The target is a bacterial DNA-binding transcriptional regulator.

Target sequence: MKTRPDPRQKDPQADLECLARAFAGLTEPEQVTAFLRDLCTPAELEALADRWKVVPLLQQGVPYREIHELTGVSVTTTGRVARSLEHGHRGYAAAIAVTTATPESE

Starting binder sequence: SFNDSILTIRFTFKGKSFEVTEDDKEKTLTINSKNGELELEAEKTTVTVTVAGETAVYPRKDNPAEDMMYALLDFLQEKGVKKIDFEKQ

This is the structural model for those sequences.
């Protein structure tokens, strides 16, 4: 038996999972870049890129002033990334593992 | 999506507890600890950090509140403080 979807009912988790599957199906950085550009405003892209720039620097123990000098990213954004590295959903850890141990395409 | 403008950190140093809040939008820094042993002073070119009688001086950039928070974070890192709680307010 199959329930009919209610088009006015919100399911943010299911919506997020749908989006996540689209990202997971893209295997080339160029495809992901194109998807991000279509999906995001320029301000949204900048915010995402800023967070990612800070991640490896924090993991490496780079001094906070140097992170600011290298990236221009605000201390609030840097702090949010630091919190997520410690207590988040392990998404940054997964992305770091992929980018630092990246095998050849194949 | 919109970036949060507020960062609160909490830490312990020399057995004393400290809490500091920086607000990027209001460009303010508030020291919430009651013991009076944390001082952050932004001058034209430097920030002076004093925590429990220990002092260090750091260069400034543009936003004094942000510069003071960055300087405090570097001070704590240099002093080997391992546990800094980054809380959203």
């Amino acid at each position: 038996m199959k329930t009919r979807p209610d088009p006015r009912q919100k399911d943010p988790q299911a919506d997020l999972e749908c989006l996540a599957r689209a990202f997971a199906g893209l295997t080339e950085p160029e495809q992901v870049t194109a998807f991000l550009r279509d999906l995001c405003t320029p301000a949204e892209l900048e915010a995402l890129a800023d967070r990612w720039k800070v991640v490896p620097l924090l993991q490496q123990g780079v001094p906070y002033r140097e992170i600011h000098e290298l990236t221009g990213v605000s201390v609030t954004t840097t702090g949010r990334v630091a919190r997520s590295l410690e207590h988040g959903h392990r998404g940054y850890a997964a992305a770091i593992a992929v980018t630092t141990a990246t095998p050849e395409s194949e | 999506s919109f970036n949060d403008s507020i960062l609160t950190i909490r830490f312990t140093f020399k057995g004393k507890s400290f809490e500091v809040t920086e607000d990027d939008k209001e460009k303010t820094l508030t020291i919430n600890s009651k013991n009076g042993e944390l001082e952050l002073e932004a001058e034209k070119t430097t920030v002076t950090v004093t925590v429990a009688g220990e002092t260090a001086v750091y260069p400034r950039k543009d936003n004094p509140a942000e510069d003071m928070m960055y300087a405090l974070l570097d001070f704590l890192q240099e002093k080997g403080v391992k546990k800094i709680d980054f809380e959203k307010q």

All structures and binding changes here come from a model's prediction for each variant, not from measurement.

## Trial 1: Positions 24 and 88

What p.Asp24Glu and p.Lys88Val in the binder do to predicted binding is strengthen it greatly. Loop residue Asp24 hydrogen-bonds to target Ser74 and Thr76, whereas Glu24 bonds only to Thr76. On strand 7, Lys88 grazes target Arg83, whereas Val88 rests against Thr76 and Arg80. Binder Asp85 gains a salt bridge to target Arg83, though some contacts elsewhere go. Removing a positive charge near arginines may help, but neither swap is tested alone. Both enter the parent sequence, the best design so far.

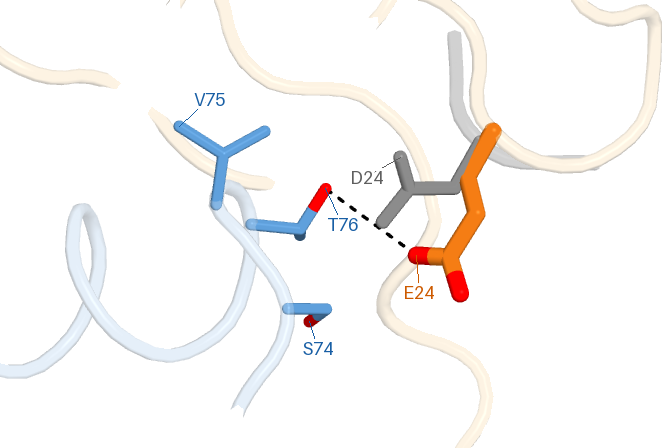
The p.Asp24Glu swap near target Ser74, Val75 and Thr76, with the old side chain gray, the new one orange and target residues blue. In every panel, a dashed line is a polar contact in that particular model; the text counts only contacts that most of the models share.

## Trial 2: Positions 61 and 88

Engineered into the parent sequence, p.Lys61Met and p.Val88Gln roughly preserve predicted binding. Loop residue Lys61 sits near the like charge of target Arg65, while neutral Met61 lies against Arg65 and His68. Gln88 keeps the valine's contact with target Arg80 but loses Thr76. A gain may offset a loss, and neither swap is kept.

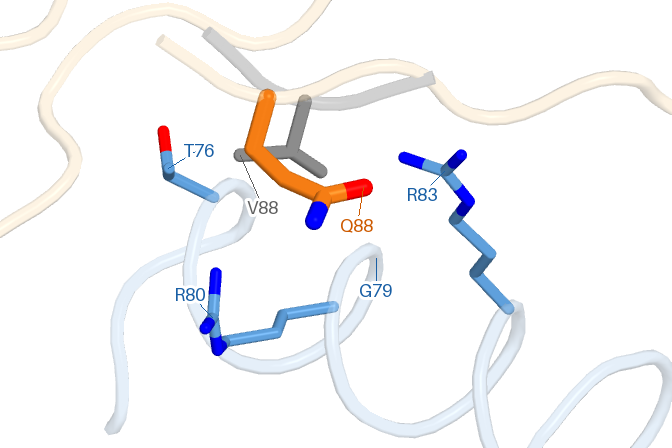
The p.Val88Gln swap near target Thr76, Gly79, Arg80 and Arg83.

## Trial 3: Position 86

The p.Phe86Asp variant is predicted to bind the target worse. On strand 7, Phe86 covers target Tyr64, Gly79, Ala82 and Arg83, and its backbone hydrogen-bonds to Arg83. Asp86 makes no lasting contact. A small charged group apparently cannot replace the broad nonpolar ring, and Phe86 stays.

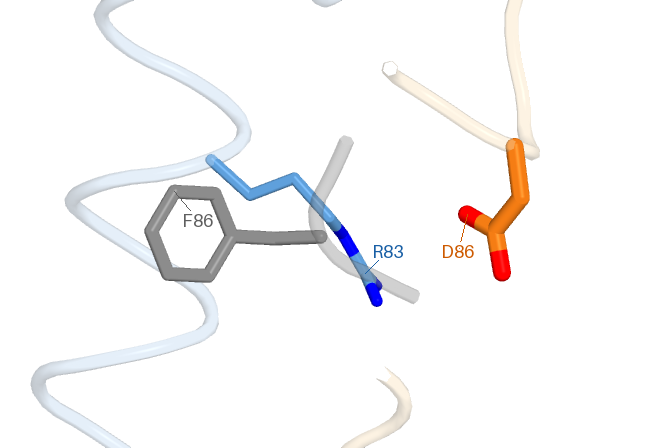
The p.Phe86Asp swap near target Arg83, with the old binder laid onto the new pose.

## Trial 4: Positions 24 and 88

When p.Glu24Thr and p.Val88His are introduced, the modelled complex is far weaker. In the parent sequence, Glu24 bonds to target Thr76, and Val88 meets Thr76 and Arg80. The variant cannot be placed reliably on the target, so no new contacts explain the drop. Both swaps are discarded.

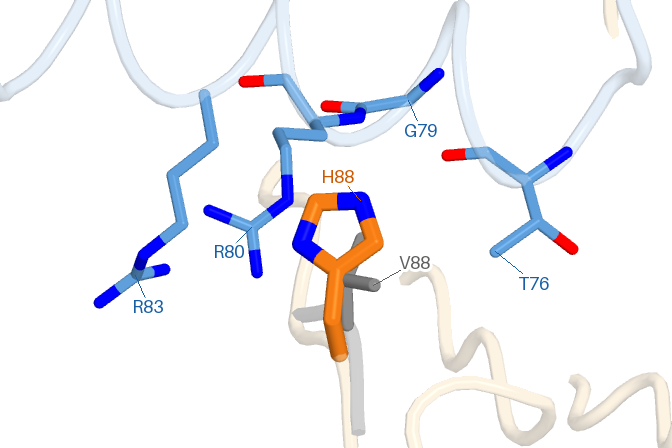
The p.Val88His swap near target Thr76, Gly79, Arg80 and Arg83, with the variant laid onto the earlier design's pose.

## Trial 5: Position 22

Set against the parent sequence, p.Glu22Val underperforms it in predicted binding. On strand 2, Glu22 brushes target Val75 and Thr76, while Val22 holds no stable contact. Binder Leu7 also loses target Thr76, and binder Tyr70 loses its hydrogen bond to the target Val75 backbone. The short, branched valine may unsettle this patch, and it is not kept.

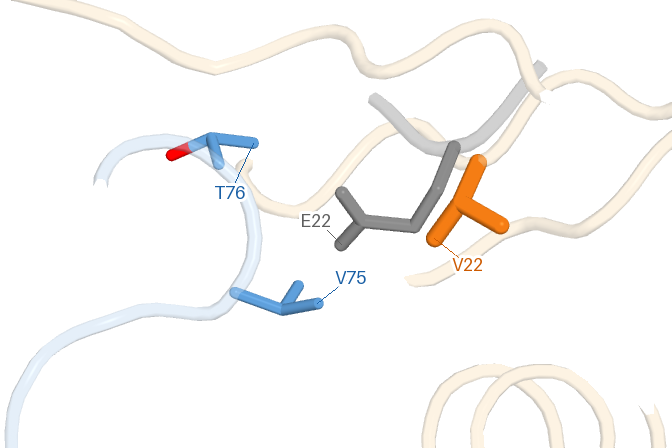
The p.Glu22Val swap near target Val75 and Thr76.

## Trial 6: Positions 37 and 67

For p.Glu37Ser with p.Asp67Ser, the model expects binding to hold. Loop position 37 has no persistent target contact with either side chain. On helix 1, Asp67 forms a salt bridge with target Arg65, which Ser67 only skims. That bridge seems dispensable, and the parent sequence stands.

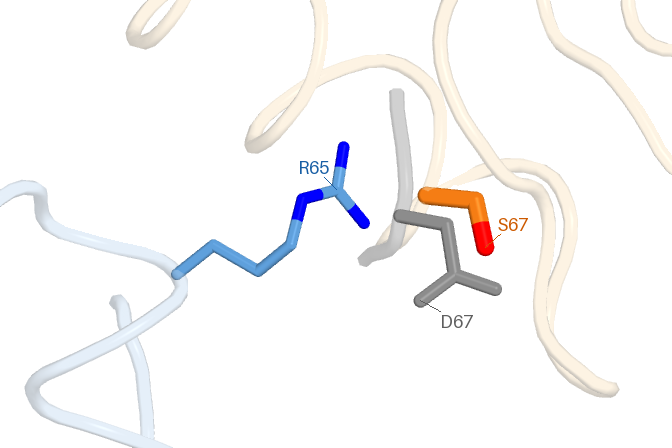
The p.Asp67Ser swap near target Arg65.

## Trial 7: Positions 7 and 77

What p.Leu7Gln and p.Gln77Val do to predicted binding is weaken it greatly. Leu7, on strand 1, sits against target Val75 and Thr76, and Gln77, on helix 1, hydrogen-bonds to the target Gly61 backbone. No dependable complex emerges for the variant. Added polarity at position 7 or a lost hydrogen bond at 77 could be responsible, and neither swap is kept.

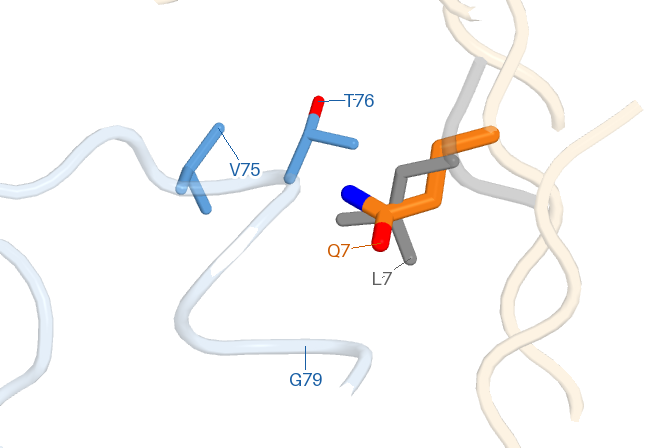
The p.Leu7Gln swap near target Val75, Thr76 and Gly79.

## Trial 8: Positions 7 and 74

Engineered into the parent sequence, p.Leu7His and p.Asp74Leu sharply loosen predicted binding. Asp74, on helix 1, lies against target Pro63 and Tyr64 and hydrogen-bonds to the backbone of Tyr64 and Arg65. A leucine side chain cannot make those bonds, and His7 is more polar than the leucine facing target Val75. Either could matter, but the variant's placement is uncertain. Both are dropped.

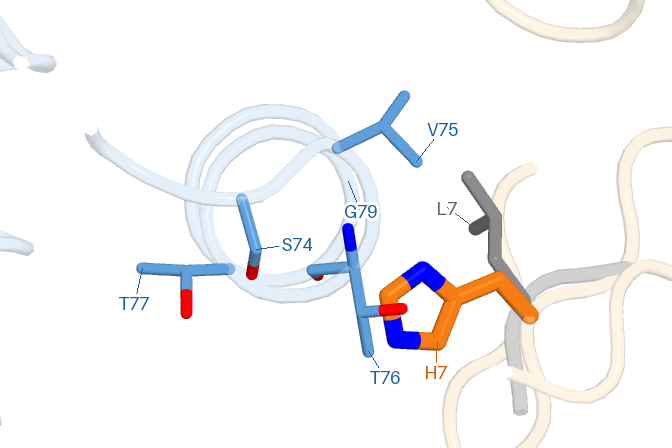
The p.Leu7His swap near target Ser74, Val75, Thr76, Thr77 and Gly79, with the variant laid onto the earlier design's pose.

## Trial 9: Positions 24 and 86

The variant with p.Glu24Tyr and p.Phe86Tyr is expected to bind worse. Tyr24 gives up the glutamate's hydrogen bond to target Thr76 and only grazes it. Tyr86 keeps most of the phenylalanine's contacts but trades packing against target Tyr64 for a hydrogen bond. Binder Gln77 also loses its bond to target Gly61. The cost cannot be assigned to one swap, and neither is retained.

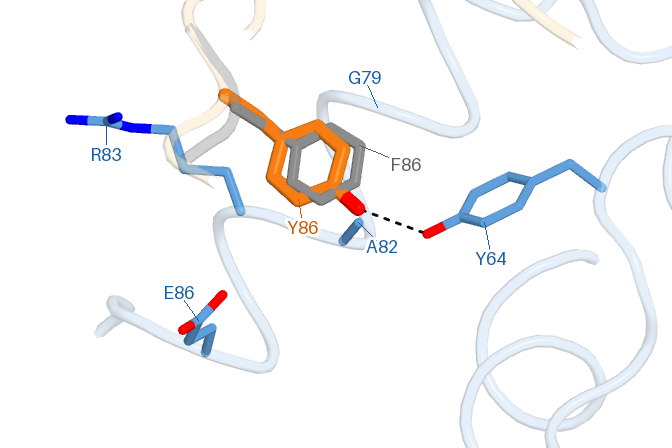
The p.Phe86Tyr swap near target Tyr64, Gly79, Ala82, Arg83 and Glu86.

## Trial 10: Position 73

When p.Leu73Thr is introduced, the modelled complex is far weaker. Both side chains touch target Tyr64 from helix 1, so the contacts alone do not explain the fall. A polar side chain that branches near the backbone may suit the aromatic ring, or the binder's own helix, poorly. Leu73 stays.

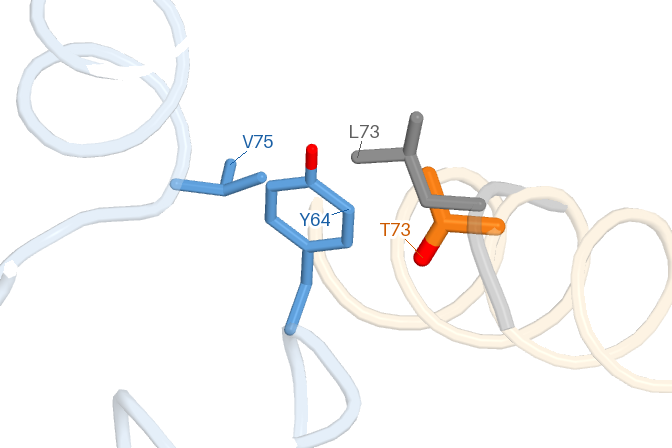
The p.Leu73Thr swap near target Tyr64 and Val75.

## Trial 11: Position 22

Set against the parent sequence, p.Glu22Leu outperforms it in predicted binding. Glu22 lightly touches target Val75 and Thr76, and Leu22 just reaches Val75, while binder Lys61 gains packing against target Arg65. These small shifts hardly explain the gain. Since valine fares worse here, leucine's length or shape probably matters beyond its being nonpolar. Leu22 joins Glu24 and Val88 in the parent sequence.

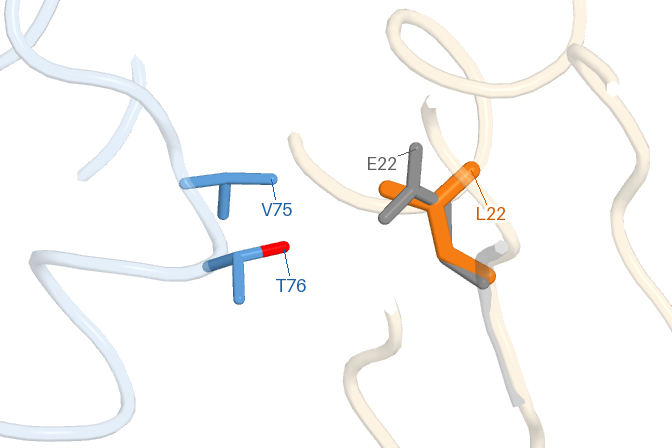
The p.Glu22Leu swap near target Val75 and Thr76.

## Trial 12: Position 83

For p.Lys83His, the model expects binding to hold. Loop residue Lys83 scarcely meets target Glu86, whereas His83 hydrogen-bonds to it. A new bond need not add much, perhaps because it competes with water. The swap is not carried forward.

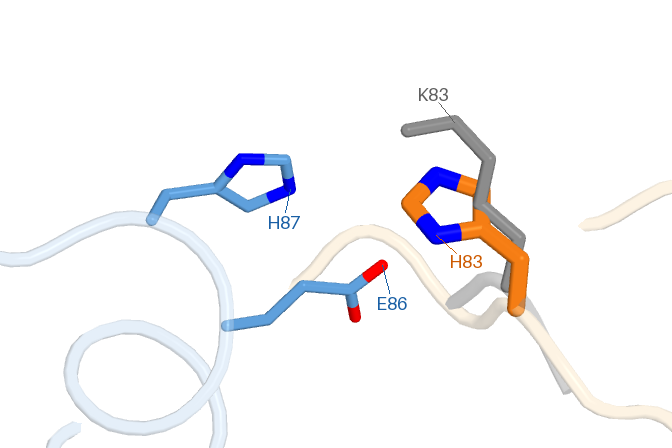
The p.Lys83His swap near target Glu86 and His87.

## Trial 13: Positions 7 and 61

What p.Leu7Asn and p.Lys61Leu do to predicted binding is weaken it severely. Asn7 still meets target Thr76 but replaces packing against Val75 with a hydrogen bond to its backbone. Leu61 keeps contact with target Arg65 but loses the lysine's salt bridge to Glu69. Packing also disappears between binder Met69 and target Val75, and between binder Asp74 and target Pro63 and Tyr64. Lost nonpolar contact is a plausible cause, though the swaps are not separated. Neither is kept.

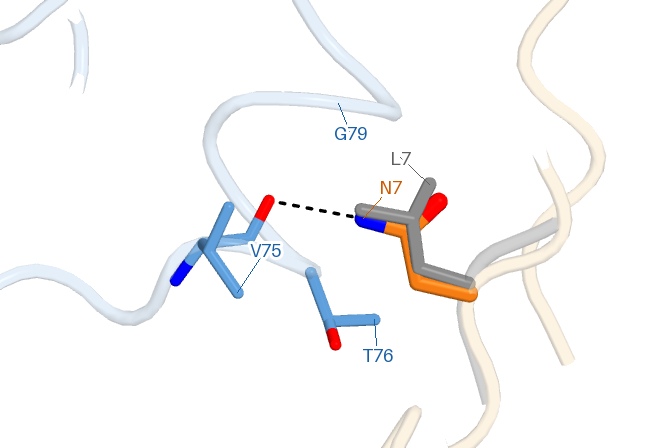
The p.Leu7Asn swap near target Val75, Thr76 and Gly79.

## Trial 14: Position 86

Engineered into the parent sequence, p.Phe86Ile loosens predicted binding. Ile86 retains the contacts with target Gly79, Ala82 and Arg83 but does not reach Tyr64. Binder Met69 also parts from target Val75. Nonpolar character alone seems insufficient without the ring's reach, and Phe86 stays.

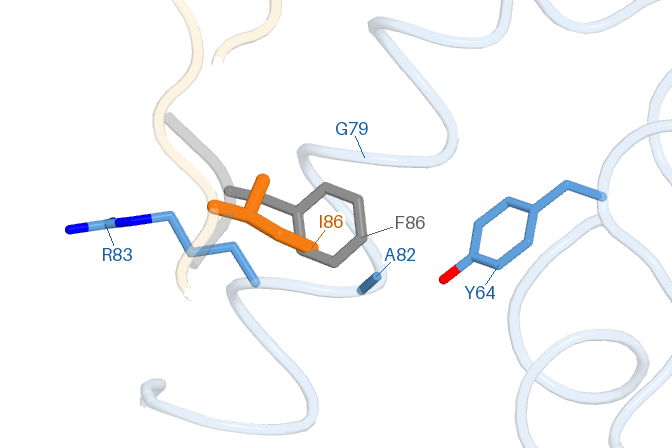
The p.Phe86Ile swap near target Tyr64, Gly79, Ala82 and Arg83.

## Trial 15: Positions 60 and 62

The variant with p.Arg60Ala and p.Asp62Glu is predicted to bind about equally well. In this binder loop, neither Arg60 nor Ala60 steadily engages the target. Asp62 forms a salt bridge with target Arg65, whereas Glu62 only brushes Arg65 and His68. A new hydrogen bond from the binder Pro59 backbone to target Arg65 may compensate. The parent sequence is unchanged.

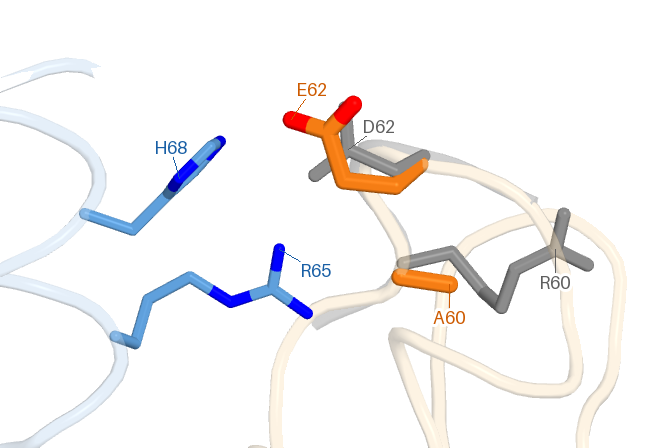
The p.Asp62Glu and p.Arg60Ala swaps, with target Arg65 and His68.

## Trial 16: Positions 2 and 73

When p.Phe2Leu and p.Leu73Ala are introduced, the modelled complex is weaker. Loop residue Phe2 spans target Glu44, Ala47 and Leu48, while Leu2 meets only Glu44. Ala73 still touches target Tyr64, as leucine does. Both swaps shrink a nonpolar side chain, so either may reduce the buried surface. Neither is kept.

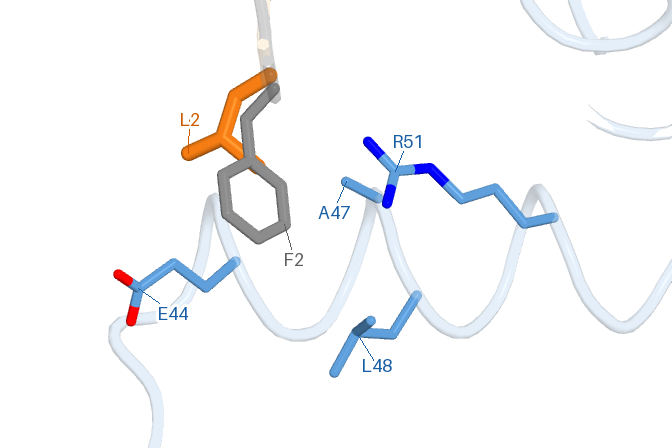
The p.Phe2Leu swap near target Glu44, Ala47, Leu48 and Arg51.

## Trial 17: Position 83

Set against the parent sequence, p.Lys83Thr roughly matches it in predicted binding. Lysine and threonine both make only glancing contact with target Glu86. Together with the histidine result, this suggests a tolerant position. Lys83 stays.

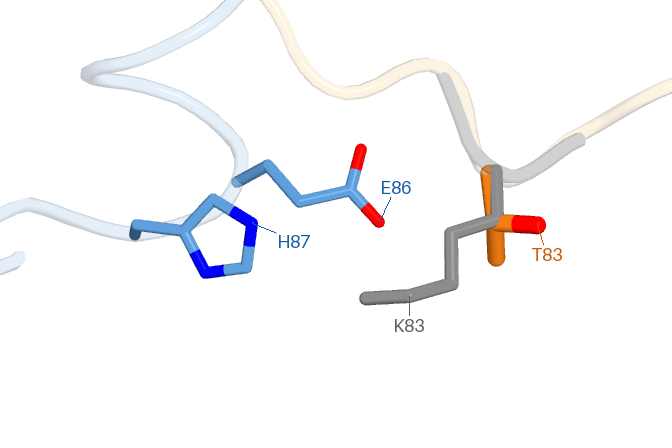
The p.Lys83Thr swap near target Glu86 and His87.

## Trial 18: Position 60

For p.Arg60Ala alone, the model expects binding to hold. Neither side chain makes lasting contact with the target. Binder Gln77 loses its hydrogen bond to target Gly61 at no evident cost, which suggests that this bond contributes little. The swap is not adopted.

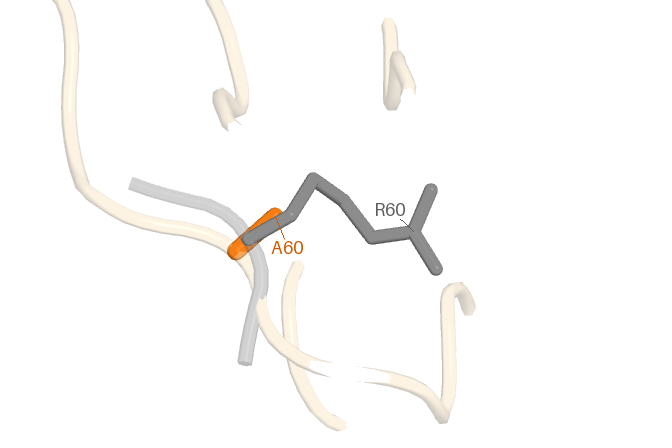
The p.Arg60Ala swap, with no target residue close enough to be drawn.

## Trial 19: Position 77

What p.Gln77Met does to predicted binding is leave it about as is. Gln77 hydrogen-bonds to the target Gly61 backbone, whereas Met77 lies along Gly61, Val62, Pro63 and Tyr64. Binder Ser1 loses its backbone bond to target Arg51. The added packing may balance the lost bonds, and Gln77 stays.

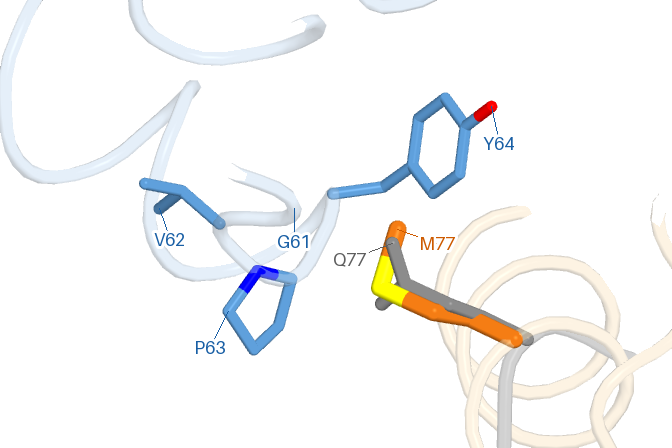
The p.Gln77Met swap near target Gly61, Val62, Pro63 and Tyr64.

## What the predictions favor

The best design in the series carries p.Glu22Leu, p.Asp24Glu and p.Lys88Val. It is predicted to bind far better than the start, with a confidently modelled interface.

Final binder sequence: SFNDSILTIRFTFKGKSFEVTLDEKEKTLTINSKNGELELEAEKTTVTVTVAGETAVYPRKDNPAEDMMYALLDFLQEKGVKKIDFEVQ

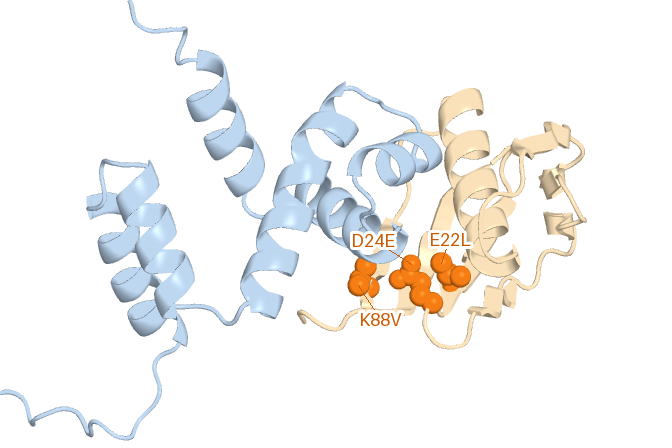
The whole final complex, with the target pale blue, the binder pale orange and the side chains that differ from the start as orange spheres.

The predictions favor nonpolar cover over target Tyr64, Val75 and the helix running on to Arg83. In the binder, single swaps support phenylalanine at 86, leucine at 73 and leucine at 22. Glu24 and Val88, both beside target Thr76, are favored as a pair. Paired swaps also suggest keeping nonpolar Leu7, aromatic Phe2 and the hydrogen-bond acceptor Asp74. Binder Met69 and Tyr70 both contact target Val75 but are never varied.

Binder positions 37, 60 and 83 appear tolerant, position 77 accepts methionine, and the salt bridge from either Asp62 or Asp67 to target Arg65 seems expendable. The predictions argue against aspartate or isoleucine at 86, threonine at 73, valine at 22 and, less directly, polar side chains at 7. Variants that trade nonpolar packing for a new hydrogen bond fare worse here, so the predictions favor preserving that packing first.